The nanobody in this study covered a patch of translation initiation factor 1A where short stretches of strand met several loops, a surface that mixed acidic and basic side chains with hydrophobic ones. All structures and effects on binding described here were inferred by computation, and none was observed in an experiment.

Target sequence: MSSKKELEKEEQKKQEEIRRAKLPRKENLELFGVVLQLFGGDQIKVSCEDGIERMCRIPGKIKKRVWIRERDIVIVRLWDFQPIKADIIWRYTGVQAEHLKKKGFLNKLPL

Starting nanobody: QVQLQESGGGLVQAGGSLRLSCAASGNIRYFNLMGWYRQAPGKEREFVAAIYRDGDAYYADSVKGRFTISRDNAKNTVYLQMNSLKPEDTAVYYCASGGRLYWGQGTQVTVSS

Backbone model:
Amino acid sequence: MSSKKELEKEEQKKQEEIRRAKLPRKENLELFGVVLQLFGGDQIKVSCEDGIERMCRIPGKIKKRVWIRERDIVIVRLWDFQPIKADIIWRYTGVQAEHLKKKGFLNKLPL
Amino acid sequence: QVQLQESGGGLVQAGGSLRLSCAASGNIRYFNLMGWYRQAPGKEREFVAAIYRDGDAYYADSVKGRFTISRDNAKNTVYLQMNSLKPEDTAVYYCASGGRLYWGQGTQVTVSS
């Protein structure tokens, strides 16, 4: 009973996490990306779904909330006047990333 | 280096159709995501549509259902079929590649009422 109840609670938590997974909005210059490498100074190299690797920064709001690691799936927002650069605006959890991959949203990334 | 050449703009009556073309040449690394933007006088350039090399397409809400983006990868050419045109679609239309790294010169589309 408690083991079955614990499994049901865990599955319910996964479903809530998946429901919260946001998608990039192309009209806002947002793309999926995969983190390739972290550099000093809050600089992160990201391989973006358009096939371009970009040096990205972590805005302070994101830096305070999450720890970003290699191979994390992210959303980046391209800079208006220098779109070879971008900001990381979202980091997916492992559960969210697996769901996105299963649904085919990450097919353009080199995973 | 990438070069983008738009064509197909012109004057059309409301309700009419136009087909824009964008021929791309240069470094094919920047052709994975290509798109169309437009700029009306006194306004900022706005997103219209984008298409990936595999054919996945995305549209601004204001043009969804009326405009269709497509591409011919063998020719590195992207098309925008514009149907049911409205006067508010009047703008200079720009082709872009590499996530807006490269732009064409623009082609004028004018929709008369």

Residues are numbered sequentially along each chain, without an antibody numbering scheme. In the starting model, the binder's CDR1 lay against target Asp50 and Ile52, its CDR2 against Lys26, Glu49, Asp50 and Lys108, and its CDR3 against Leu29, Pro83 and Ile84. Phe47 of the binder's framework rested on target Glu27.

## Variant 1: D54Y

The predicted effect of D54Y on binding was unfavorable relative to the starting design. Binder Asp54, in CDR2, had formed a salt bridge with target Lys108, and with tyrosine there the complex could not be modelled with confidence. Replacing a small anion with a bulky neutral ring probably gave up a useful charge pair.

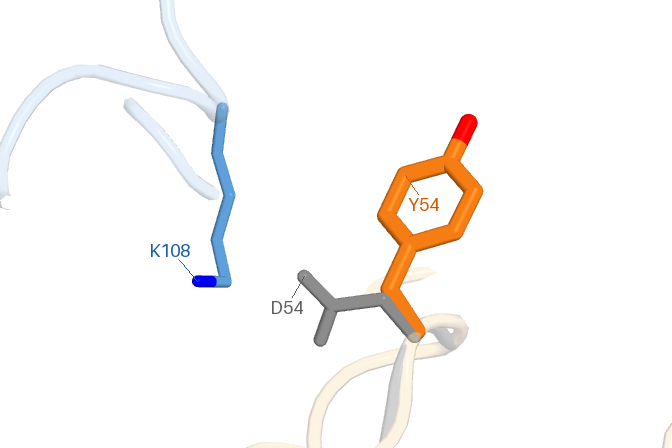
D54Y is overlaid on the earlier pose near target Lys108, with the old side chain in gray, the new one in orange and the target residue in blue. Dashes in these pictures mark polar contacts in a single prediction; some don't hold up in repeat predictions, and the text doesn't count them.

## Variant 2: Y30W

Swapped into the starting design, Y30W impaired predicted binding. Binder Tyr30, in CDR1, had rested against target Ile52. Tryptophan can also cover an aliphatic side chain, but its larger ring system may have fitted this spot poorly. The variant yielded no reliable pose in which to check that idea.

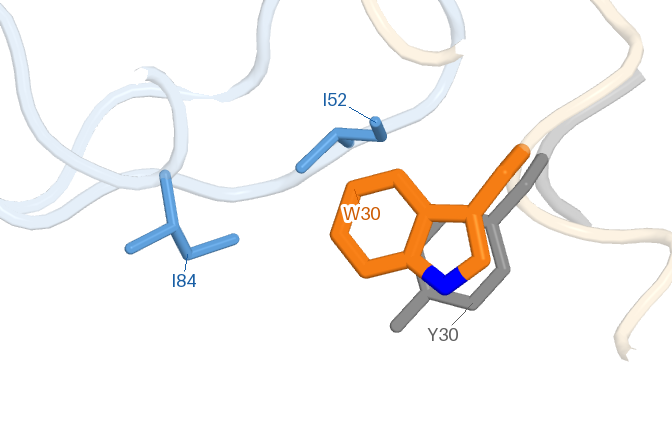
Y30W is shown with target Ile52 and Ile84.

## Variant 3: Y52V

With Y52V, the nanobody was expected to bind less strongly than the starting design. Binder Tyr52, in CDR2, had touched target Lys26, Glu49, Asp50 and Lys108 and had hydrogen-bonded to Glu49. The variant's placement on the target was uncertain, but a short, branched valine was unlikely to span the same residues.

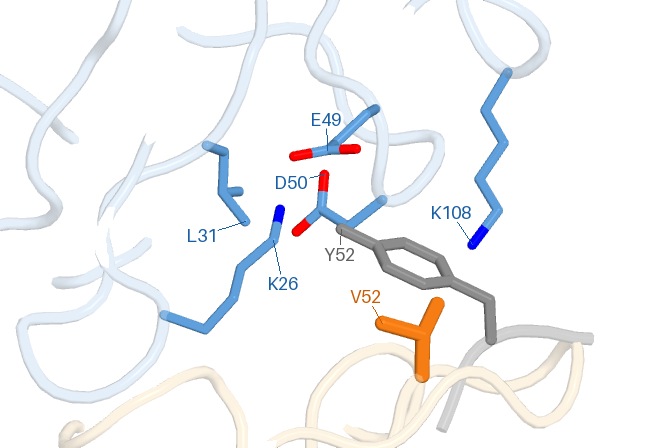
Y52V appears among target Lys26, Leu31, Glu49, Asp50 and Lys108.

## Variant 4: Y52F

Computed affinity rose after Y52F, with the starting design as the reference. Removing the hydroxyl cost the hydrogen bond to target Glu49, while the ring still lay against Lys26, Glu49, Asp50 and Lys108. A polar group must shed water to enter an interface, and this hydrogen bond may not have repaid that cost. Y52F was carried forward in the best design so far.

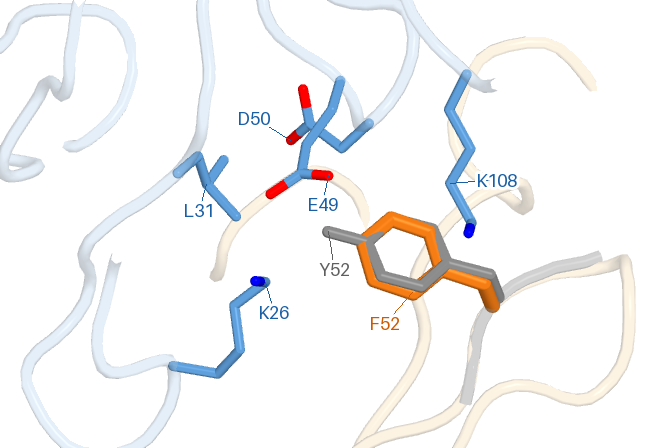
Y52F is shown amid target Lys26, Leu31, Glu49, Asp50 and Lys108.

## Variant 5: F52M

For F52M, the computed effect on binding was strongly unfavorable compared with the best design so far. The binder's new Phe52 had fitted among target Lys26, Glu49, Asp50 and Lys108, whereas methionine gave no trustworthy arrangement of the complex. Together with the valine result, this suggested that hydrophobicity alone was insufficient and that a flat, rigid ring mattered.

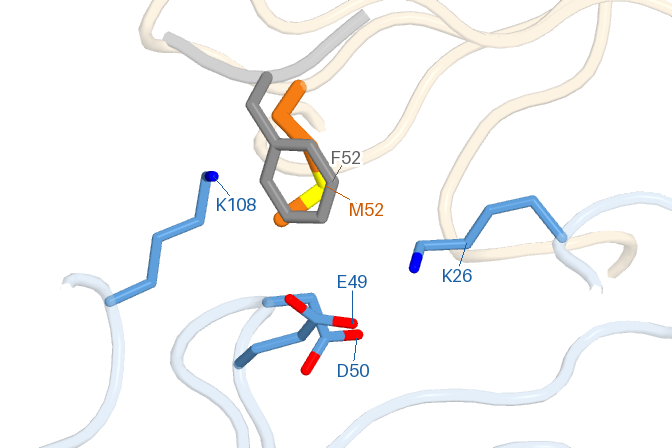
F52M is drawn with target Lys26, Glu49, Asp50 and Lys108.

## Variant 6: Y30Q

Introduced into the best design so far, Y30Q weakened modelled binding. Glutamine still touched target Ile52, as the tyrosine had. Elsewhere, binder Asn32 gained a hydrogen bond to the backbone of target Glu49, and binder Phe52 lost contact with target Asp50. A polar amide was probably a poorer partner for isoleucine than an aromatic face. Since tryptophan had also fared worse, both size and chemistry seemed to count, and Tyr30 stayed.

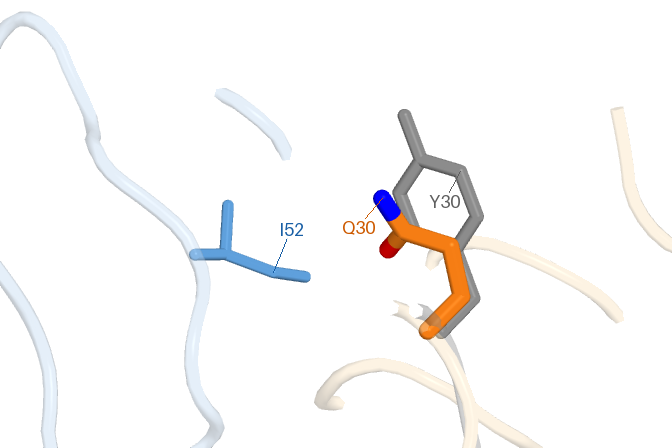
Y30Q is shown beside target Ile52.

## Variant 7: F52R

Once edited by F52R, the nanobody was predicted to bind far less strongly than the best design so far. Arginine might look suited to target Glu49 and Asp50, but the phenyl ring had also lain against Lys26 and Lys108. No dependable pose emerged, so the loss of ring packing and repulsion from those lysines remained only plausible explanations.

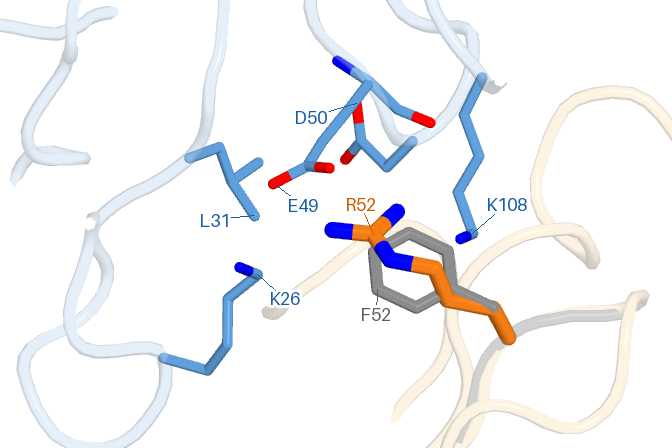
F52R is overlaid on the earlier pose among target Lys26, Leu31, Glu49, Asp50 and Lys108.

## Variant 8: N32L

Relative to the best design so far, predicted affinity fell after N32L. Binder Asn32, in CDR1, had leaned on target Asp50 and hydrogen-bonded to its backbone, and the leucine variant could not be placed reliably. Leucine is similar in size but has no side-chain hydrogen-bonding group, which suggested that the amide was useful against this acidic loop.

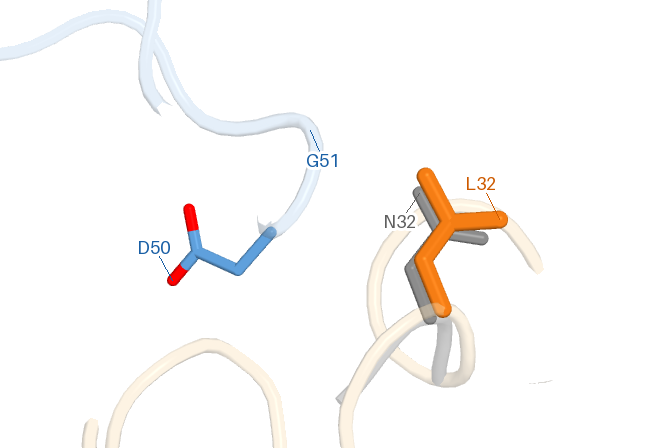
N32L appears next to target Asp50 and Gly51.

## Variant 9: G99F

The modelled effect of G99F on binding was strongly favorable against the best design so far. Binder Gly99, in CDR3, had only grazed target Asp50, Ile52, Arg54, Leu78 and Pro83. Phenylalanine settled against Lys26, Leu29, Leu31 and Leu78, and covering this leucine-rich patch was the likely source of much of the gain.

Contacts also shifted elsewhere. In the binder's framework, Phe47 reached target Lys26, and Asp61 formed a salt bridge with target Arg25 while coming close to the like charge of Glu27. Binder Phe52 lost its contact with target Asp50. G99F was carried forward alongside Y52F.

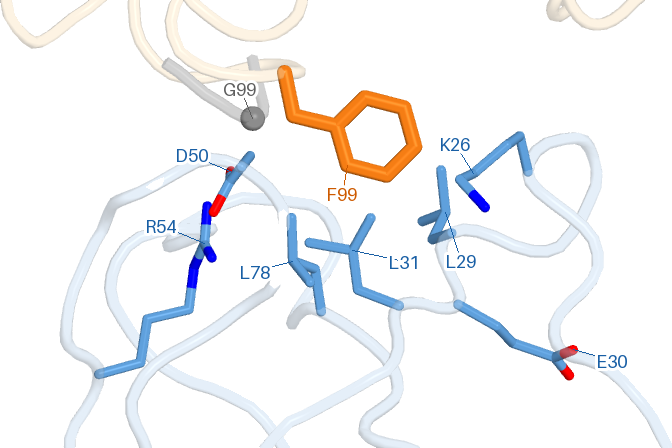
G99F is shown with target Lys26, Leu29, Glu30, Leu31, Asp50, Arg54 and Leu78.

## Variant 10: R100Y

Placed in the best design so far, R100Y strengthened predicted binding. Binder Arg100, in CDR3, had by then been resting on target Leu29 and Pro83 without forming a salt bridge. Tyrosine kept those contacts, added Leu78 and Asp80, and hydrogen-bonded to the backbone of Leu78 and Trp79.

The ring apparently extended the hydrophobic packing next to binder Phe99, while the hydroxyl could pair with the target's main chain. A hydroxyl had been dispensable at binder position 52, so its value seemed to depend on its surroundings. R100Y joined Y52F and G99F.

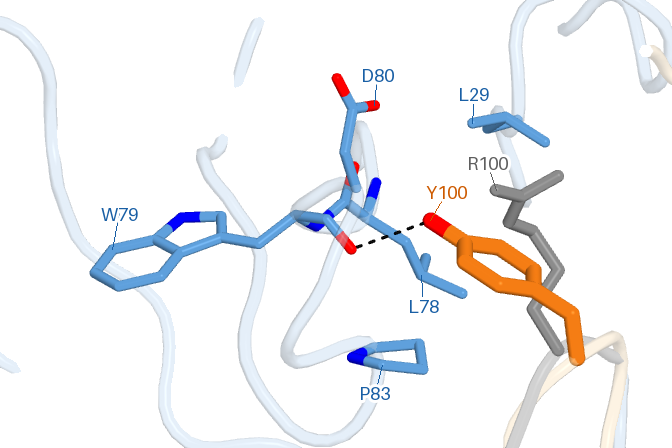
R100Y is drawn among target Leu29, Leu78, Trp79, Asp80 and Pro83.

## Variant 11: Y58W

Carrying Y58W, the nanobody was expected to bind much less strongly than the best design so far. Binder Tyr58, in CDR2, had lain against target Lys26, and tryptophan did too, but the framework's Ala60 lost contact with target Glu27. The bigger ring may have nudged the neighboring framework away, although so small a change in contacts did not explain so large a drop.

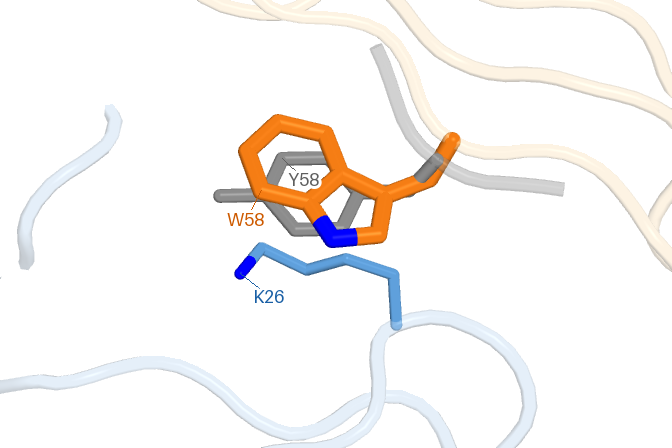
Y58W is shown next to target Lys26.

## Variant 12: G98D

Modelled affinity dropped sharply after G98D, taking the best design so far as the reference. Binder Gly98, in CDR3, had made only glancing contact with target Asp50, Ile52 and Arg54, and the variant had no convincing bound arrangement. A side chain here may have crowded the interface or prevented a loop shape that glycine allows. Repulsion from target Asp50 could have added to the penalty.

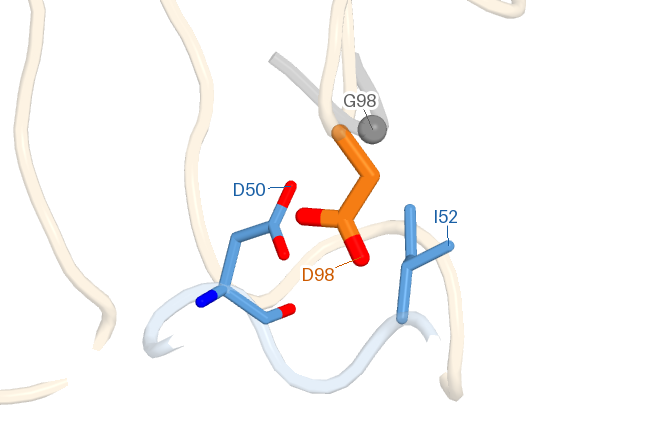
G98D is superimposed on the earlier pose near target Asp50 and Ile52.

## Variant 13: F99W

F99W had a markedly unfavorable predicted effect on binding compared with the best design so far. Tryptophan retained the phenylalanine's contacts with target Lys26, Leu29 and Leu78 but no longer met Leu31. In the binder's framework, Phe47 parted from target Lys26, Ala60 parted from Glu27, and Asp61 lost its salt bridge with Arg25. The leucine patch seemed to have a size limit, beyond which the framework could no longer sit as closely.

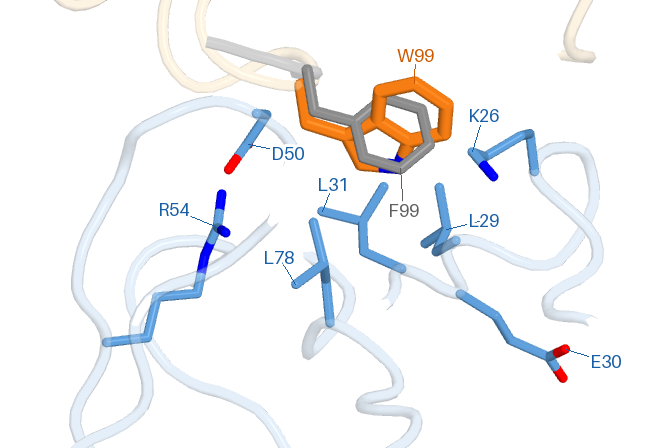
F99W appears with target Lys26, Leu29, Glu30, Leu31, Asp50, Arg54 and Leu78.

## Variant 14: D54W

Substituted into the best design so far, D54W severely impaired computed binding. It removed the carboxylate that had paired with target Lys108, and the resulting complex was too uncertain to interpret. Both aromatic replacements of binder Asp54 had now fared worse, consistent with charge being more useful here than added surface.

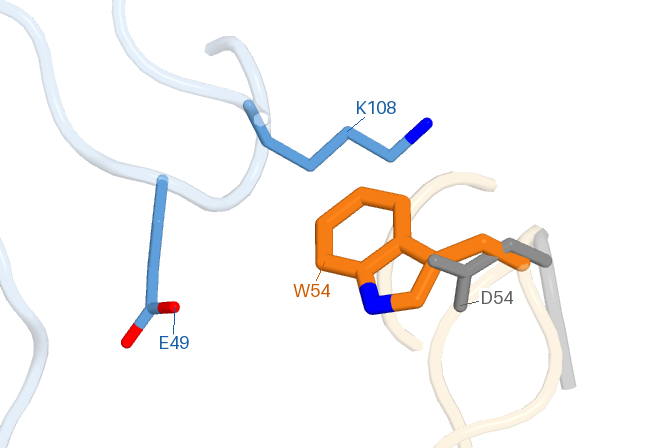
D54W is shown near target Glu49 and Lys108.

## Variant 15: F52K

With F52K in place, the nanobody was predicted to bind far more weakly than the best design so far. In that design, binder Phe52 touched target Lys26, Glu49, Lys108 and, once again, Asp50. Lysine gave no credible pose. Like arginine, it brought a positive charge toward the target's lysines, but neutral methionine had also fared far worse, so loss of the ring was the simplest shared explanation.

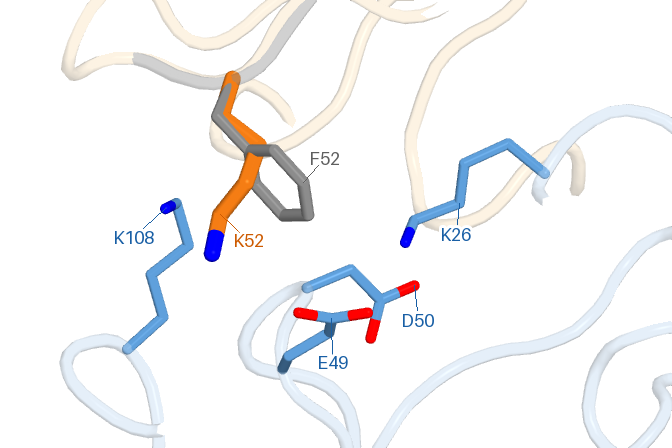
F52K is laid over the earlier pose with target Lys26, Glu49, Asp50 and Lys108.

## Variant 16: Y100Q

Against the best design so far, computed affinity decreased after Y100Q. Glutamine still reached target Leu29 and Pro83, but it lacked the tyrosine's packing against Leu78 and Asp80 and its hydrogen bonds to the backbone of Leu78 and Trp79. What remained matched the earlier arginine's contacts, supporting the inference that tyrosine's additional interactions gave it the advantage.

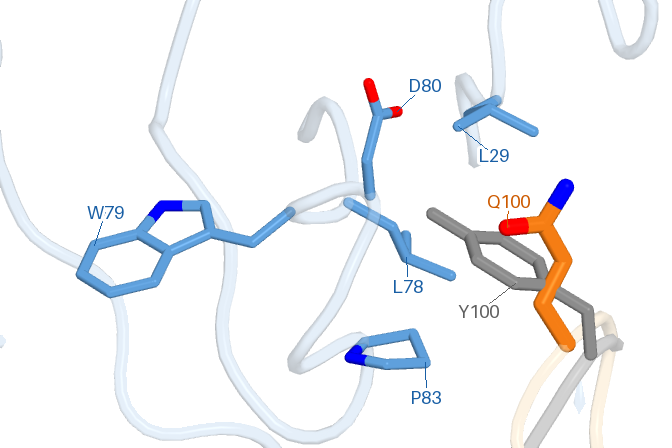
Y100Q is drawn with target Leu29, Leu78, Trp79, Asp80 and Pro83.

## Variant 17: G98R

The predicted effect of G98R on binding was highly unfavorable relative to the best design so far. Binder Gly98 had merely brushed target Asp50, Ile52 and Arg54, and arginine left the nanobody without a well-defined position on the target. Opposite charges had now both carried large penalties here, pointing to limited room or a need for glycine's backbone freedom. Unlike position 99, this lightly engaged glycine gained nothing from the side chains tried.

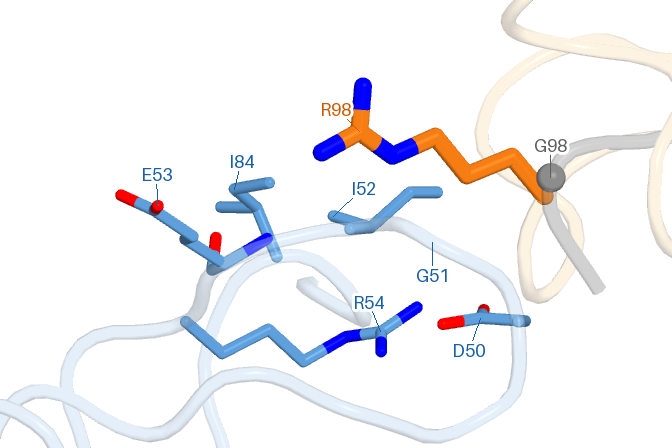
G98R is overlaid on the earlier pose near target Asp50, Gly51, Ile52, Glu53, Arg54 and Ile84.

## The resulting design and the target's preferences

The best design overall was Y52F/G99F/R100Y. It was predicted to bind far better than the starting nanobody, and its interface was modelled with confidence.

Final nanobody: QVQLQESGGGLVQAGGSLRLSCAASGNIRYFNLMGWYRQAPGKEREFVAAIFRDGDAYYADSVKGRFTISRDNAKNTVYLQMNSLKPEDTAVYYCASGFYLYWGQGTQVTVSS

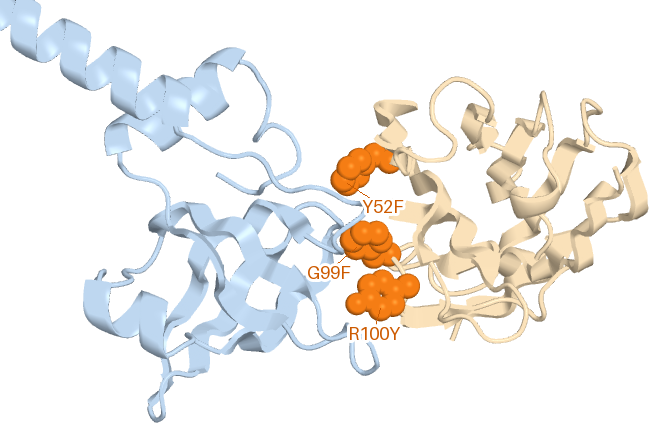
The final complex is shown with the target in pale blue, the binder in pale orange and the side chains that differ from the start as orange spheres.

The predictions favored an interface carried by aromatic rings of moderate size. The largest gain came from phenylalanine at binder position 99, against target Lys26, Leu29, Leu31 and Leu78. Position 100 did best with tyrosine, which combined packing with hydrogen bonds to the target's backbone. Position 52 preferred a plain phenyl ring despite its charged neighbors, and tyrosine remained the best residue tried at positions 30 and 58, facing target Ile52 and Lys26 respectively.

Around these rings, the models favored keeping binder Asp54 opposite target Lys108, the amide of binder Asn32 against the backbone of target Asp50, and glycine at position 98. Binder Leu33, Phe47, Asp56, Ala60, Asp61 and Leu101 also touched the target but were never varied, so their preferences remained unknown.

The changes to avoid, according to the predictions, were tryptophan at binder positions 30, 54, 58 and 99, a nonaromatic residue at 30, 52 or 100, an aromatic ring in place of the acid at 54, leucine at 32, and a charge of either sign at 98.